Q: How can a nanobody grip a site made of strands and loops, where exposed aromatic and aliphatic side chains sit among small polar ones?

A: It has to shield the greasy groups from water while leaving the polar ones with hydrogen-bond partners. The target here is a DUF6355 family natural product biosynthesis protein from Allokutzneria. Each structure and each effect on binding comes from computation, not from experiment.

Q: Numbering runs sequentially along each chain, with no antibody scheme. The target is: MRSSLKAAVTIATAVAAGAILTTTASAAPQSLSADLPYPCGHHTNNGSAYYGHCGPTDIRIRADYVSGGYTHYCVRANSNSFVGPTSVIRWSQYVDTNVSPQCHWLNPLR

The starting nanobody is: QVQLQESGGGLVQAGGSLRLSCAASGSTSGITFMGWYRQAPGKQREFVAISNLERAFYAGSVKGRFTISRDNAKNTVYLQMNSLEPEDTAVYYCNVYRGPTQYWGQGTQVTVSA

Folding the sequences together gives this model.
């Protein structure tokens, strides 16, 4: 099982025991567009963690806890969403487009 | 705006228990984190516990003695405080995140006598 299943897409890849390179396959989180009002991907400001979603479809993301473990959220297309305080949320990243009504949807910032 | 109403504070002997409640009202859509901080006289406000919809996080000094829980239908967070010690004496403040904006209650006094 190789962590580098990545087709040259911004889709996160998964899964080796070593460093989790899947977060870096979301290189989109570090891509900043001059035309967007927020950074794409995981970003932090003043002790708050956000996920900036710059794509046209609703998606599922994973939020990793500082204390270990993770949860999933869904975010709307073209949205910037608060994920949590940085004392609790270590990181967040794209997972897939498998959203559902039962997902924990984040509310976009205004 | 979010308004927070705390209750449940009081005077208790060491070894006793108290349960704090905090009800959120107003613009409560988008609240994801609810928690508790405390401030003893002459000290800075310190973290006690916080919860999102799935997990709870505790300061080391209260872990194992305090339990946070939520009733999301009532937009209410609780703090069950067991095995209370005099050093737990403080004003306890409810804290809520609606997005990145934090809201605070007025505080409820907890006094633990030896």
């Amino acid at each position: 099982m190789r962590s580098s299943l990545k087709a040259a897409v911004t889709i996160a890849t998964a899964v080796a025991a070593g460093a989790i390179l899947t977060t870096t396959a979301s290189a989109a989180p570090q891509s900043l567009s001059a035309d967007l009002p927020y950074p794409c991907g995981h970003h932090t400001n003043n002790g708050s963690a956000y996920y900036g979603h710059c794509g046209p479809t609703d998606i599922r993301i994973r939020a990793d806890y500082v204390s270990g473990g993770y949860t999933h959220y869904c975010v709307r297309a073209n949205s910037n969403s608060f994920v949590g305080p940085t004392s609790v949320i270590r990181w967040s990243q794209y997972v897939d487009t498998n959203v559902s009504p039962q997902c924990h949807w984040l509310n976009p910032l205004r | 705006q979010v308004q927070l109403q705390e209750s449940g504070g009081g005077l208790v002997q060491a070894g006793g228990s108290l349960r704090l409640s905090c009800a959120a009202s107003g613009s409560t859509s988008g609240i994801t984190f609810m928690g508790w901080y405390r401030q003893a006289p002459g000290k800075q406000r310190e973290f006690v516990a916080i919860s999102n919809l799935e997990r709870a996080f505790y300061a080391g000094s209260v872990k194992g003695r305090f339990t946070i829980s939520r009733d999301n239908a009532k937009n209410t967070v609780y703090l069950q405080m067991n095995s209370l010690e005099p050093e737990d004496t403080a004003v306890y403040y409810c804290n809520v995140y609606r997005g990145p904006t934090q809201y605070w209650g007025q505080g409820t006094q907890v006094t633990v006598s030896a």

The first mutant changes phenylalanine 57 to tyrosine, in the binder's CDR2, where the ring lies against the target's Tyr65 and Val88. What happens?

A: It is predicted to bind far worse, with no reliable pose. Only a hydroxyl is added, so the site may lack room for a longer ring.

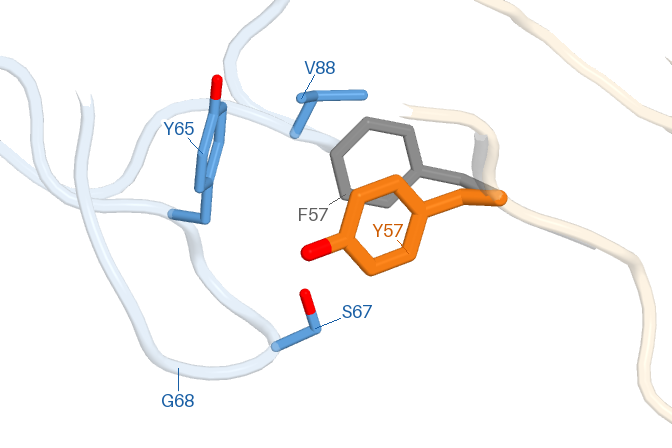
Phenylalanine 57 to tyrosine, overlaid on the earlier pose near Tyr65 and Val88, with the old side chain gray, the new one orange and target residues blue. Here and below, any dashes link polar atoms that lie close in one sampled model; the text goes by what most predictions agree on, which may be fewer bonds.

Q: Back on the starting design, take threonine 32 to leucine, asparagine 52 to glutamine, glutamate 54 to valine and arginine 55 to phenylalanine. Thr32, in CDR1, grazes the target's Phe82. In CDR2, Asn52 hydrogen-bonds to target Tyr65, Glu54 to Thr71 and His104, and Arg55 to Ser67 and the Gly68 backbone while resting on Tyr65.

A: The modelled interaction gets weaker. Gln52 bonds to target Tyr65 and Tyr73, Phe55 lies against Tyr65 and Thr71, and Leu32 brushes Tyr73 and Leu106, but Val54 has no lasting partner. The hydrogen bonds lost at 54 and 55 may outweigh the gains.

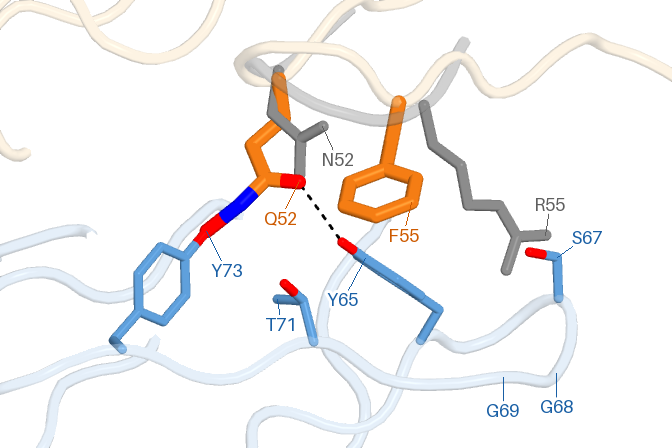
Arginine 55 to phenylalanine and asparagine 52 to glutamine, near target Tyr65, Ser67, Thr71 and Tyr73.

Q: What about threonine 32 to aspartate, phenylalanine 33 to threonine, glutamate 54 to aspartate and arginine 55 to tyrosine? Besides the contacts just described, this involves CDR1's Phe33, which covers the target's Phe82, Gly84, Pro85 and Val88.

A: This is a much poorer predicted binder, and its placement is uncertain. Threonine probably covers too little of that hydrophobic patch, though any of the replacements could contribute.

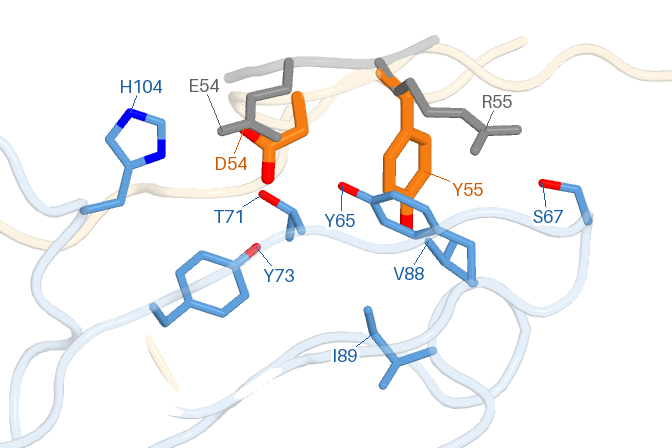
Arginine 55 to tyrosine and glutamate 54 to aspartate, overlaid on the earlier pose near target Tyr65, Ser67, Thr71 and His104.

Q: And isoleucine 50 to phenylalanine with arginine 98 to methionine? Ile50, in CDR2, just reaches the target's Val88, and Arg98, in CDR3, has no stable contact.

A: The pair is predicted to weaken binding. The pose shifts: Phe50 takes over the target patch from Phe82 to Val88, while the binder's Phe33 leaves most of it for Tyr73 and Leu106. Met98 stays unengaged. The two rings seem to compete for one surface.

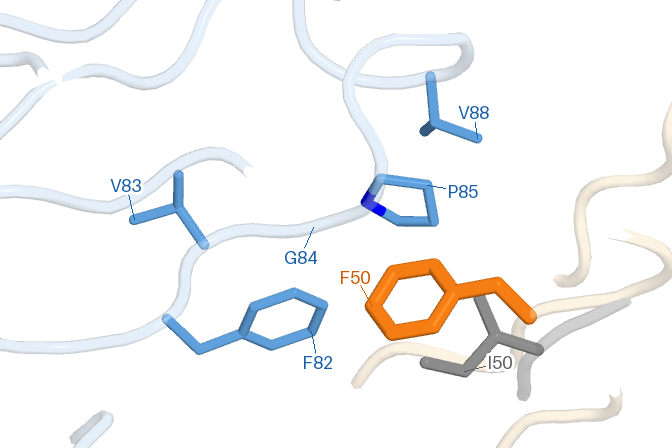
Isoleucine 50 to phenylalanine, with the old binder overlaid on the new pose, near target Phe82, Pro85 and Val88.

Q: Another mutant combines glycine 30 to valine, isoleucine 50 to serine, glutamate 54 to leucine and glycine 99 to isoleucine. Gly30 in CDR1 skims the target's Asn107, Gly99 in CDR3 skims Phe82, and Ile50 and Glu54 start as before.

A: It is predicted to bind more weakly, without a dependable pose. Leucine cannot make Glu54's hydrogen bonds, and branched residues restrict the backbone where glycine does not, but the causes cannot be separated.

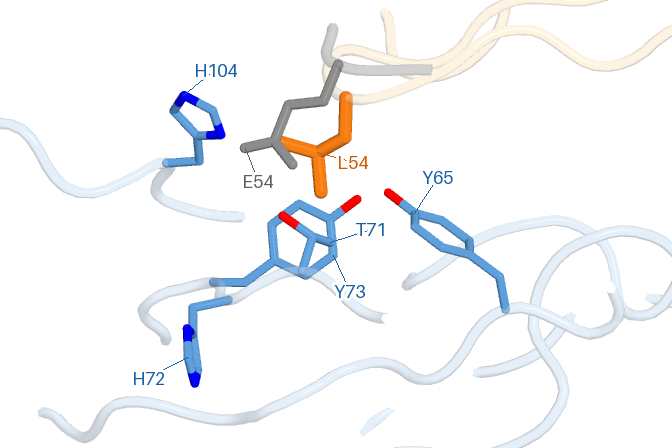
Glutamate 54 to leucine, overlaid on the earlier pose near target Thr71, Tyr73 and His104.

Q: How does isoleucine 50 to glycine fare with tyrosine 97 to tryptophan? Ile50 is at the edge of target Val88, and CDR3's Tyr97 rests on Phe82 and Pro85.

A: The modelled interaction gets much weaker, and no pose is convincing. Glycine may remove support beneath the binder's loops, though this mutant cannot tell the two replacements apart.

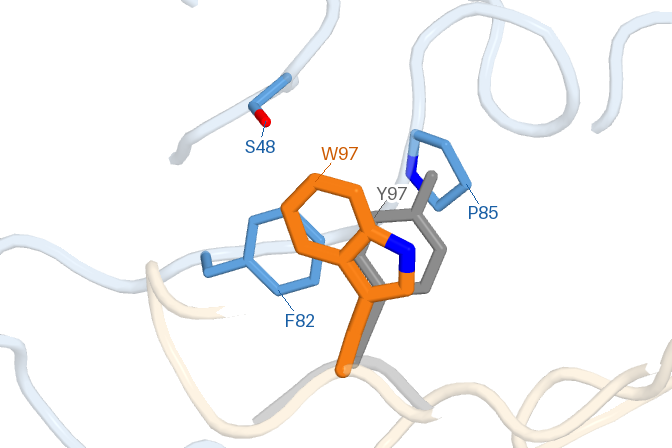
Tyrosine 97 to tryptophan, overlaid on the earlier pose near target Ser48, Phe82 and Pro85.

Q: What of serine 29 to glutamate and glycine 99 to leucine? Ser29, in CDR1, lightly touches the target's Asn107, as Gly99 does Phe82.

A: The mutant is predicted to bind worse, with its position in doubt. Bulk at 99 might disturb CDR3, or the new charge might be unwelcome.

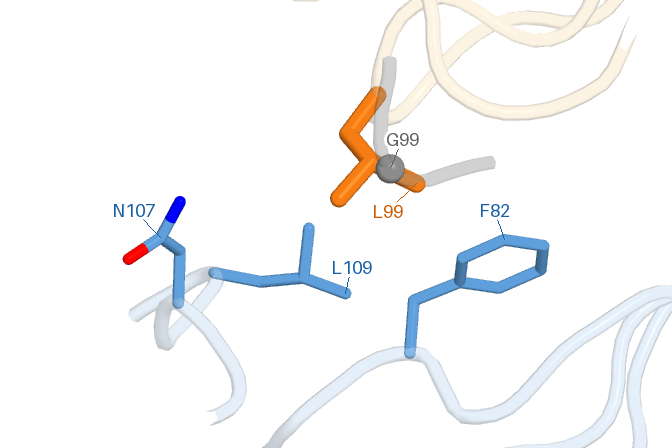
Glycine 99 to leucine, near target Phe82, Asn107 and Leu109.

Q: Consider phenylalanine 33 to arginine, phenylalanine 57 to tryptophan, arginine 98 to proline and glycine 99 to leucine. The phenylalanines flank the target's Val88, Arg98 is free, and Gly99 grazes Phe82.

A: These are predicted to weaken binding greatly, leaving no trustworthy pose. A charge facing a hydrophobic patch, a larger ring at 57 and a stiffer CDR3 are all plausible causes.

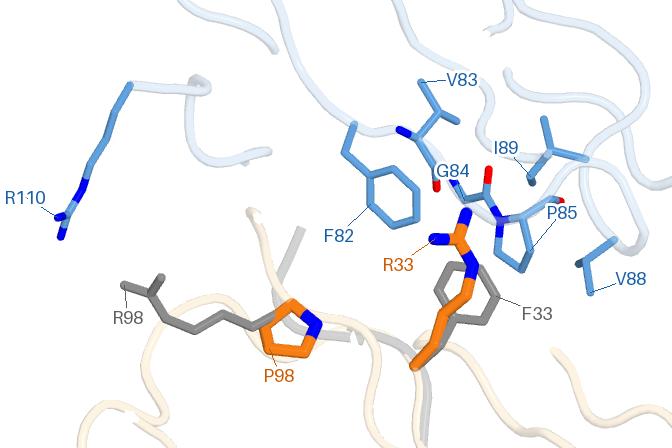
Phenylalanine 33 to arginine and arginine 98 to proline, overlaid on the earlier pose near target Phe82, Pro85, Val88 and Arg110.

Q: Now take asparagine 52 to glutamine, phenylalanine 57 to histidine, tyrosine 97 to tryptophan and arginine 98 to lysine. Asn52 bonds to the target's Tyr65, Phe57 meets Tyr65 and Val88, Tyr97 meets Phe82 and Pro85, and Arg98 has no partner.

A: This mutant is predicted to bind better and becomes the best design so far. In a shifted pose, Gln52 bonds to target Tyr73, His57 keeps the old ring's contacts and adds a bond to Ser67, and Trp97 extends to Gly47 and Ser48. Lys98 remains free. The binder's framework Tyr37 and Phe47 reach target Ser87, while Glu54 lets go of Thr71 and Arg55 trades its bonds for one to Tyr65. Broader coverage may help, but no single replacement can claim the gain.

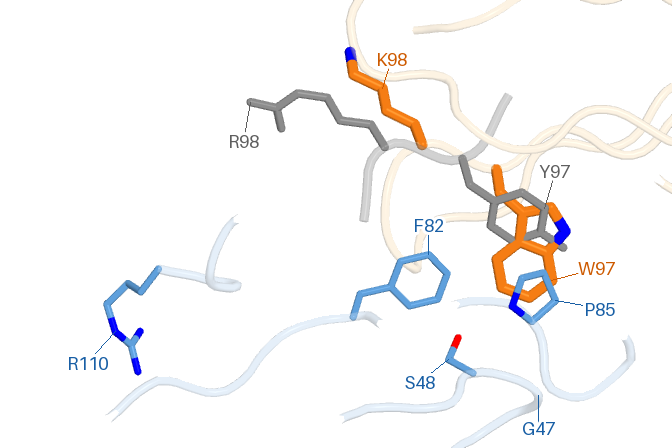
Tyrosine 97 to tryptophan and arginine 98 to lysine, near target Gly47, Ser48, Phe82 and Pro85.

Q: With those four carried forward, what about isoleucine 50 to leucine and tryptophan 97 to glutamine? Ile50 brushes the target's Pro85 and Val88, and Trp97 spans Gly47, Ser48, Phe82 and Pro85.

A: The result is a far poorer predicted binder with no settled pose. Losing the broad indole face is the likelier cause, though Leu50 may share the blame.

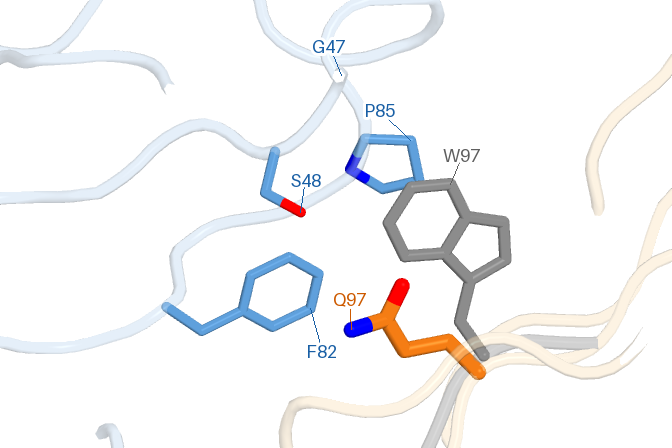
Tryptophan 97 to glutamine, overlaid on the earlier pose near target Gly47, Ser48, Phe82 and Pro85.

Q: And phenylalanine 33 to methionine alone, where the ring still covers the target's Phe82, Gly84, Pro85 and Val88?

A: It is predicted to bind much more weakly, and cannot be placed reliably. Methionine is hydrophobic but flexible, which suggests that the patch prefers a rigid, flat partner.

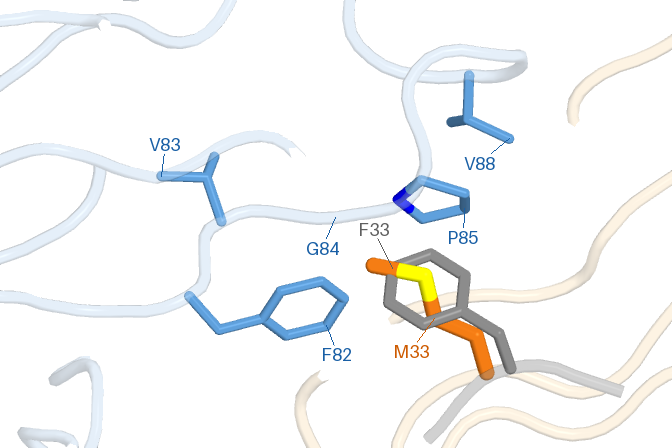
Phenylalanine 33 to methionine, near target Phe82, Gly84, Pro85 and Val88.

Q: What about phenylalanine 33 to leucine, against the same patch?

A: Again the modelled interaction gets far weaker and the pose is doubtful. A branched side chain probably cannot lie across the target's Gly84 and Pro85 as a ring can.

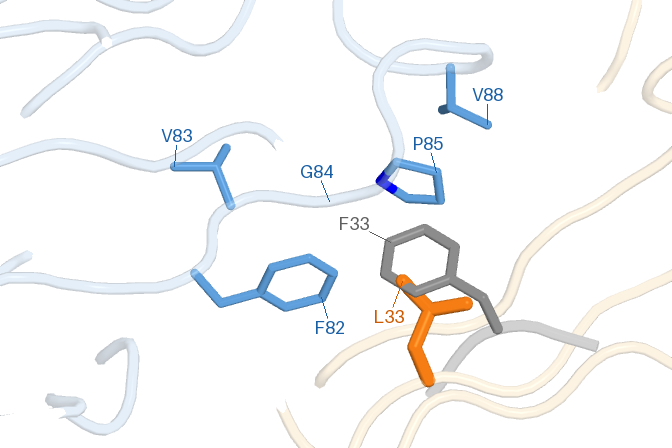
Phenylalanine 33 to leucine, near target Phe82, Gly84, Pro85 and Val88.

Q: Suppose the replacements are phenylalanine 33 to valine, tryptophan 97 to tyrosine, glycine 99 to glutamate and proline 100 to leucine. All four old residues touch the target's Phe82, Gly99 only faintly, and CDR3's Pro100 also meets Tyr50 and Leu109.

A: The mutant is predicted to bind far worse, with no credible pose. Losing the ring at 33 could suffice, so little is learned about the others.

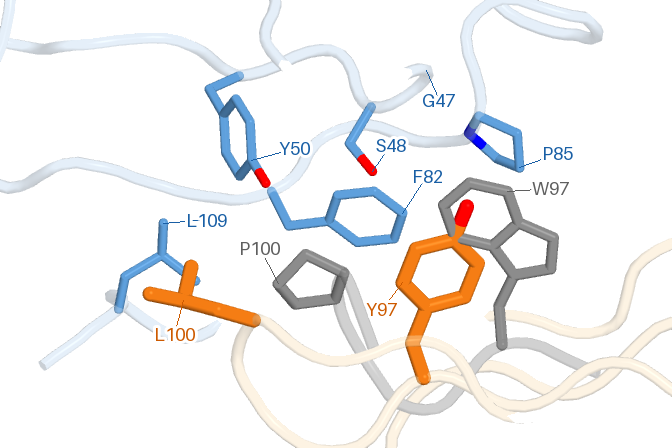
Tryptophan 97 to tyrosine and proline 100 to leucine, near target Ser48, Tyr50, Phe82 and Leu109.

Q: What does histidine 57 to phenylalanine do by itself? His57 sits against the target's Tyr65 and Val88 and hydrogen-bonds to Ser67.

A: It is predicted to weaken binding. Phe57 keeps the ring contacts but loses the hydrogen bond, and a new bond from the binder's Pro100 backbone to target Ser48 does not compensate. A compact polar ring seems to suit this spot, consistent with the poor showing of the larger tyrosine and tryptophan.

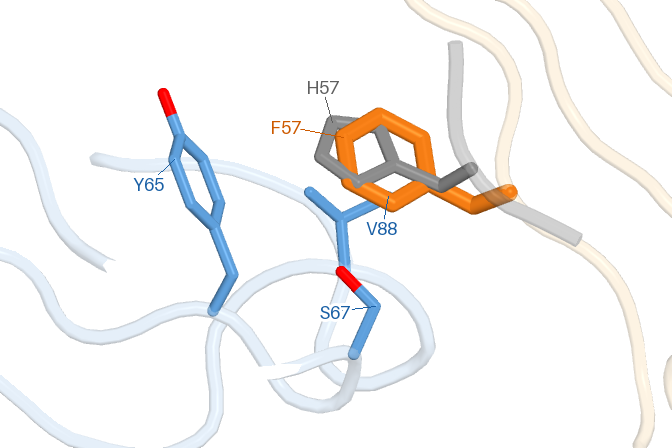
Histidine 57 to phenylalanine, near target Tyr65, Ser67 and Val88.

Q: How about threonine 32 to aspartate with phenylalanine 33 to tryptophan? Thr32 now has no lasting contact, and Phe33 covers the target patch from Phe82 to Val88.

A: This mutant is predicted to bind more tightly and becomes the best design so far. Trp33 covers the same patch, and Asp32 stays unengaged. The binder's Leu53 gains contact with target His104, while Arg55 no longer rests on Tyr65. A wider aromatic face is a reasonable explanation, but neither replacement is tested alone.

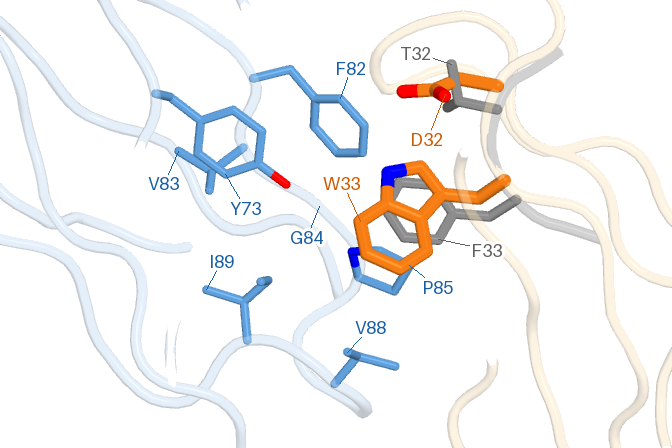
Phenylalanine 33 to tryptophan and threonine 32 to aspartate, near target Phe82, Pro85, Val88 and Ile89.

Q: Keeping both, what follows from isoleucine 50 to tryptophan and leucine 53 to valine? Ile50 grazes the target's Pro85 and Val88, and Leu53, in CDR2, leans on His104.

A: The pair is predicted to weaken binding sharply, and the pose becomes unreliable. Trp50 might crowd the binder's Trp33, and valine may fall short of target His104.

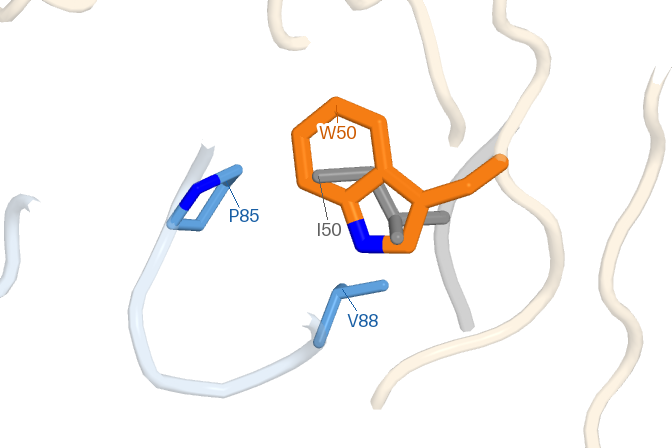
Isoleucine 50 to tryptophan, near target Pro85 and Val88.

Q: And serine 29 to phenylalanine? In this design Ser29 has no steady partner on the target.

A: The modelled interaction gets much stronger, making this the best design so far. Phe29 has no steady partner either, and the binder's Tyr37 loses its bond to target Ser87, so the contacts do not explain the gain. The ring might help shape CDR1, but that is conjecture.

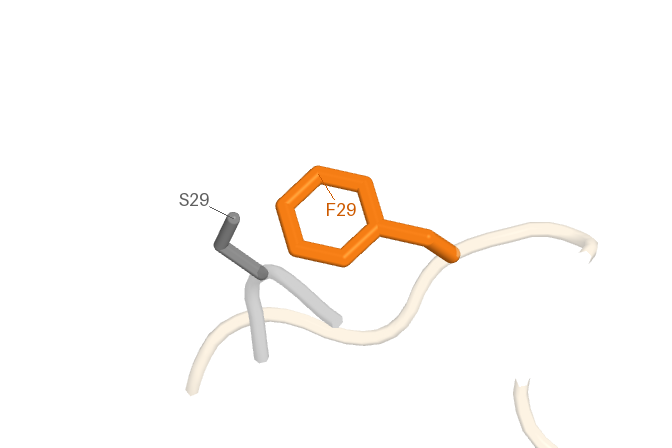
Serine 29 to phenylalanine, with the old binder overlaid on the new pose and no target residue close enough to draw.

Q: With Phe29 retained, what about leucine 53 to methionine and glycine 99 to leucine? Leu53 rests on the target's His104, and Gly99 skims Phe82.

A: It is a much poorer predicted binder. Leu99 reaches target Asn107 and Leu109, the binder's Tyr37 bonds to Ser87 again, and its Gln102 bonds to the Asn46 backbone. However, Met53 only grazes His104, Gln52 stops lying against Tyr73, and Trp33 loses both Ile89 and a hydrogen bond to the Val83 backbone. Gains at the rim appear to cost fit at the center.

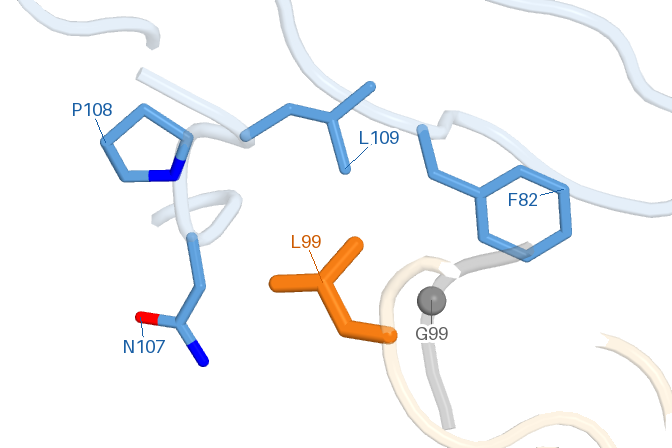
Glycine 99 to leucine, near target Phe82, Asn107, Pro108 and Leu109.

Q: What does glycine 99 to isoleucine do alone, starting from that same light touch on target Phe82?

A: It is predicted to bind far worse. Ile99 meets target Phe82 and Asn107, and the binder's Tyr37 regains Ser87, but Trp97 loses Pro85 and Pro100 loses Tyr50 and Phe82. A side chain here probably pries its CDR3 neighbors away, which fits the decline of every mutant that replaces this glycine.

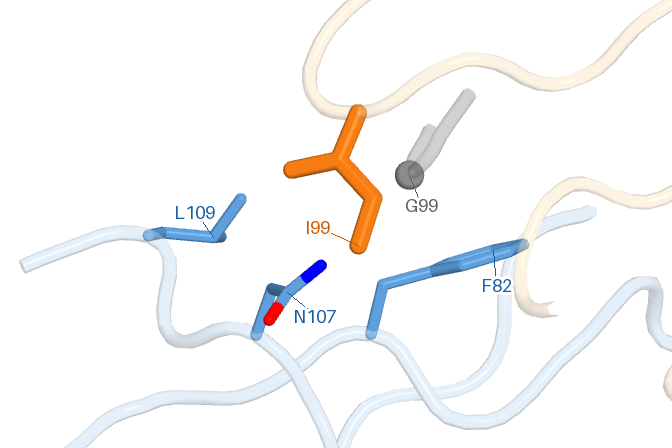
Glycine 99 to isoleucine, near target Phe82, Asn107 and Leu109.

Q: Which design comes out best overall?

A: The one carrying Phe29, Asp32, Trp33, Gln52, His57, Trp97 and Lys98. It has a confidently modelled interface and is predicted to bind far better than the start. Its sequence is: QVQLQESGGGLVQAGGSLRLSCAASGSTFGIDWMGWYRQAPGKQREFVAISQLERAHYAGSVKGRFTISRDNAKNTVYLQMNSLEPEDTAVYYCNVWKGPTQYWGQGTQVTVSA

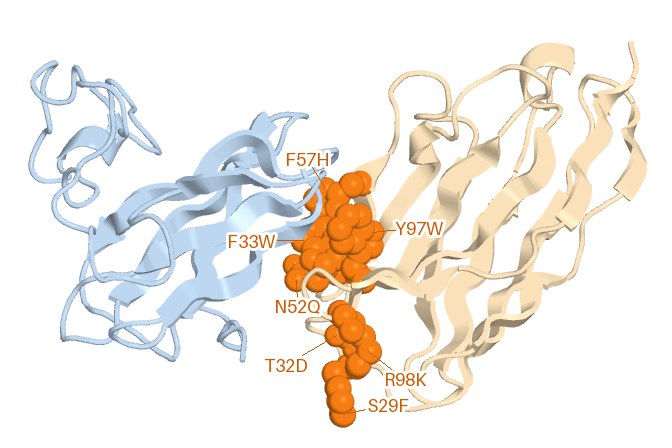
The whole final complex, with the target pale blue, the binder pale orange and side chains that differ from the start as orange spheres.

Q: What does this target want from a binder?

A: The predictions favor broad aromatic faces against the target's hydrophobic patch. The binder's Trp33 covers Phe82, Gly84, Pro85, Val88 and Ile89 and hydrogen-bonds to the Val83 backbone. Trp97 meets Phe82 and Pro85, and Pro100 fits against Tyr50, Phe82 and Leu109.

Around that center, they favor a compact polar ring at binder position 57 against target Tyr65 and Val88, although its bond to Ser67 is not evident in the final model. The binder's Gln52 bonds to target Tyr73, which Ile31 also touches, while Leu53 rests on His104 and framework Phe47 on Ser87 and Val88. Phenylalanine at 29 is favored despite making no steady contact.

They disfavor nonaromatic residues at binder position 33, larger rings at 57 and bulk in place of Gly99. Ile50 also seems best kept, since every mutant changing it is a poorer predicted binder, though it never changes alone. Added contacts appear to be a poor trade when they displace the residues covering the target's Phe82 and Pro85.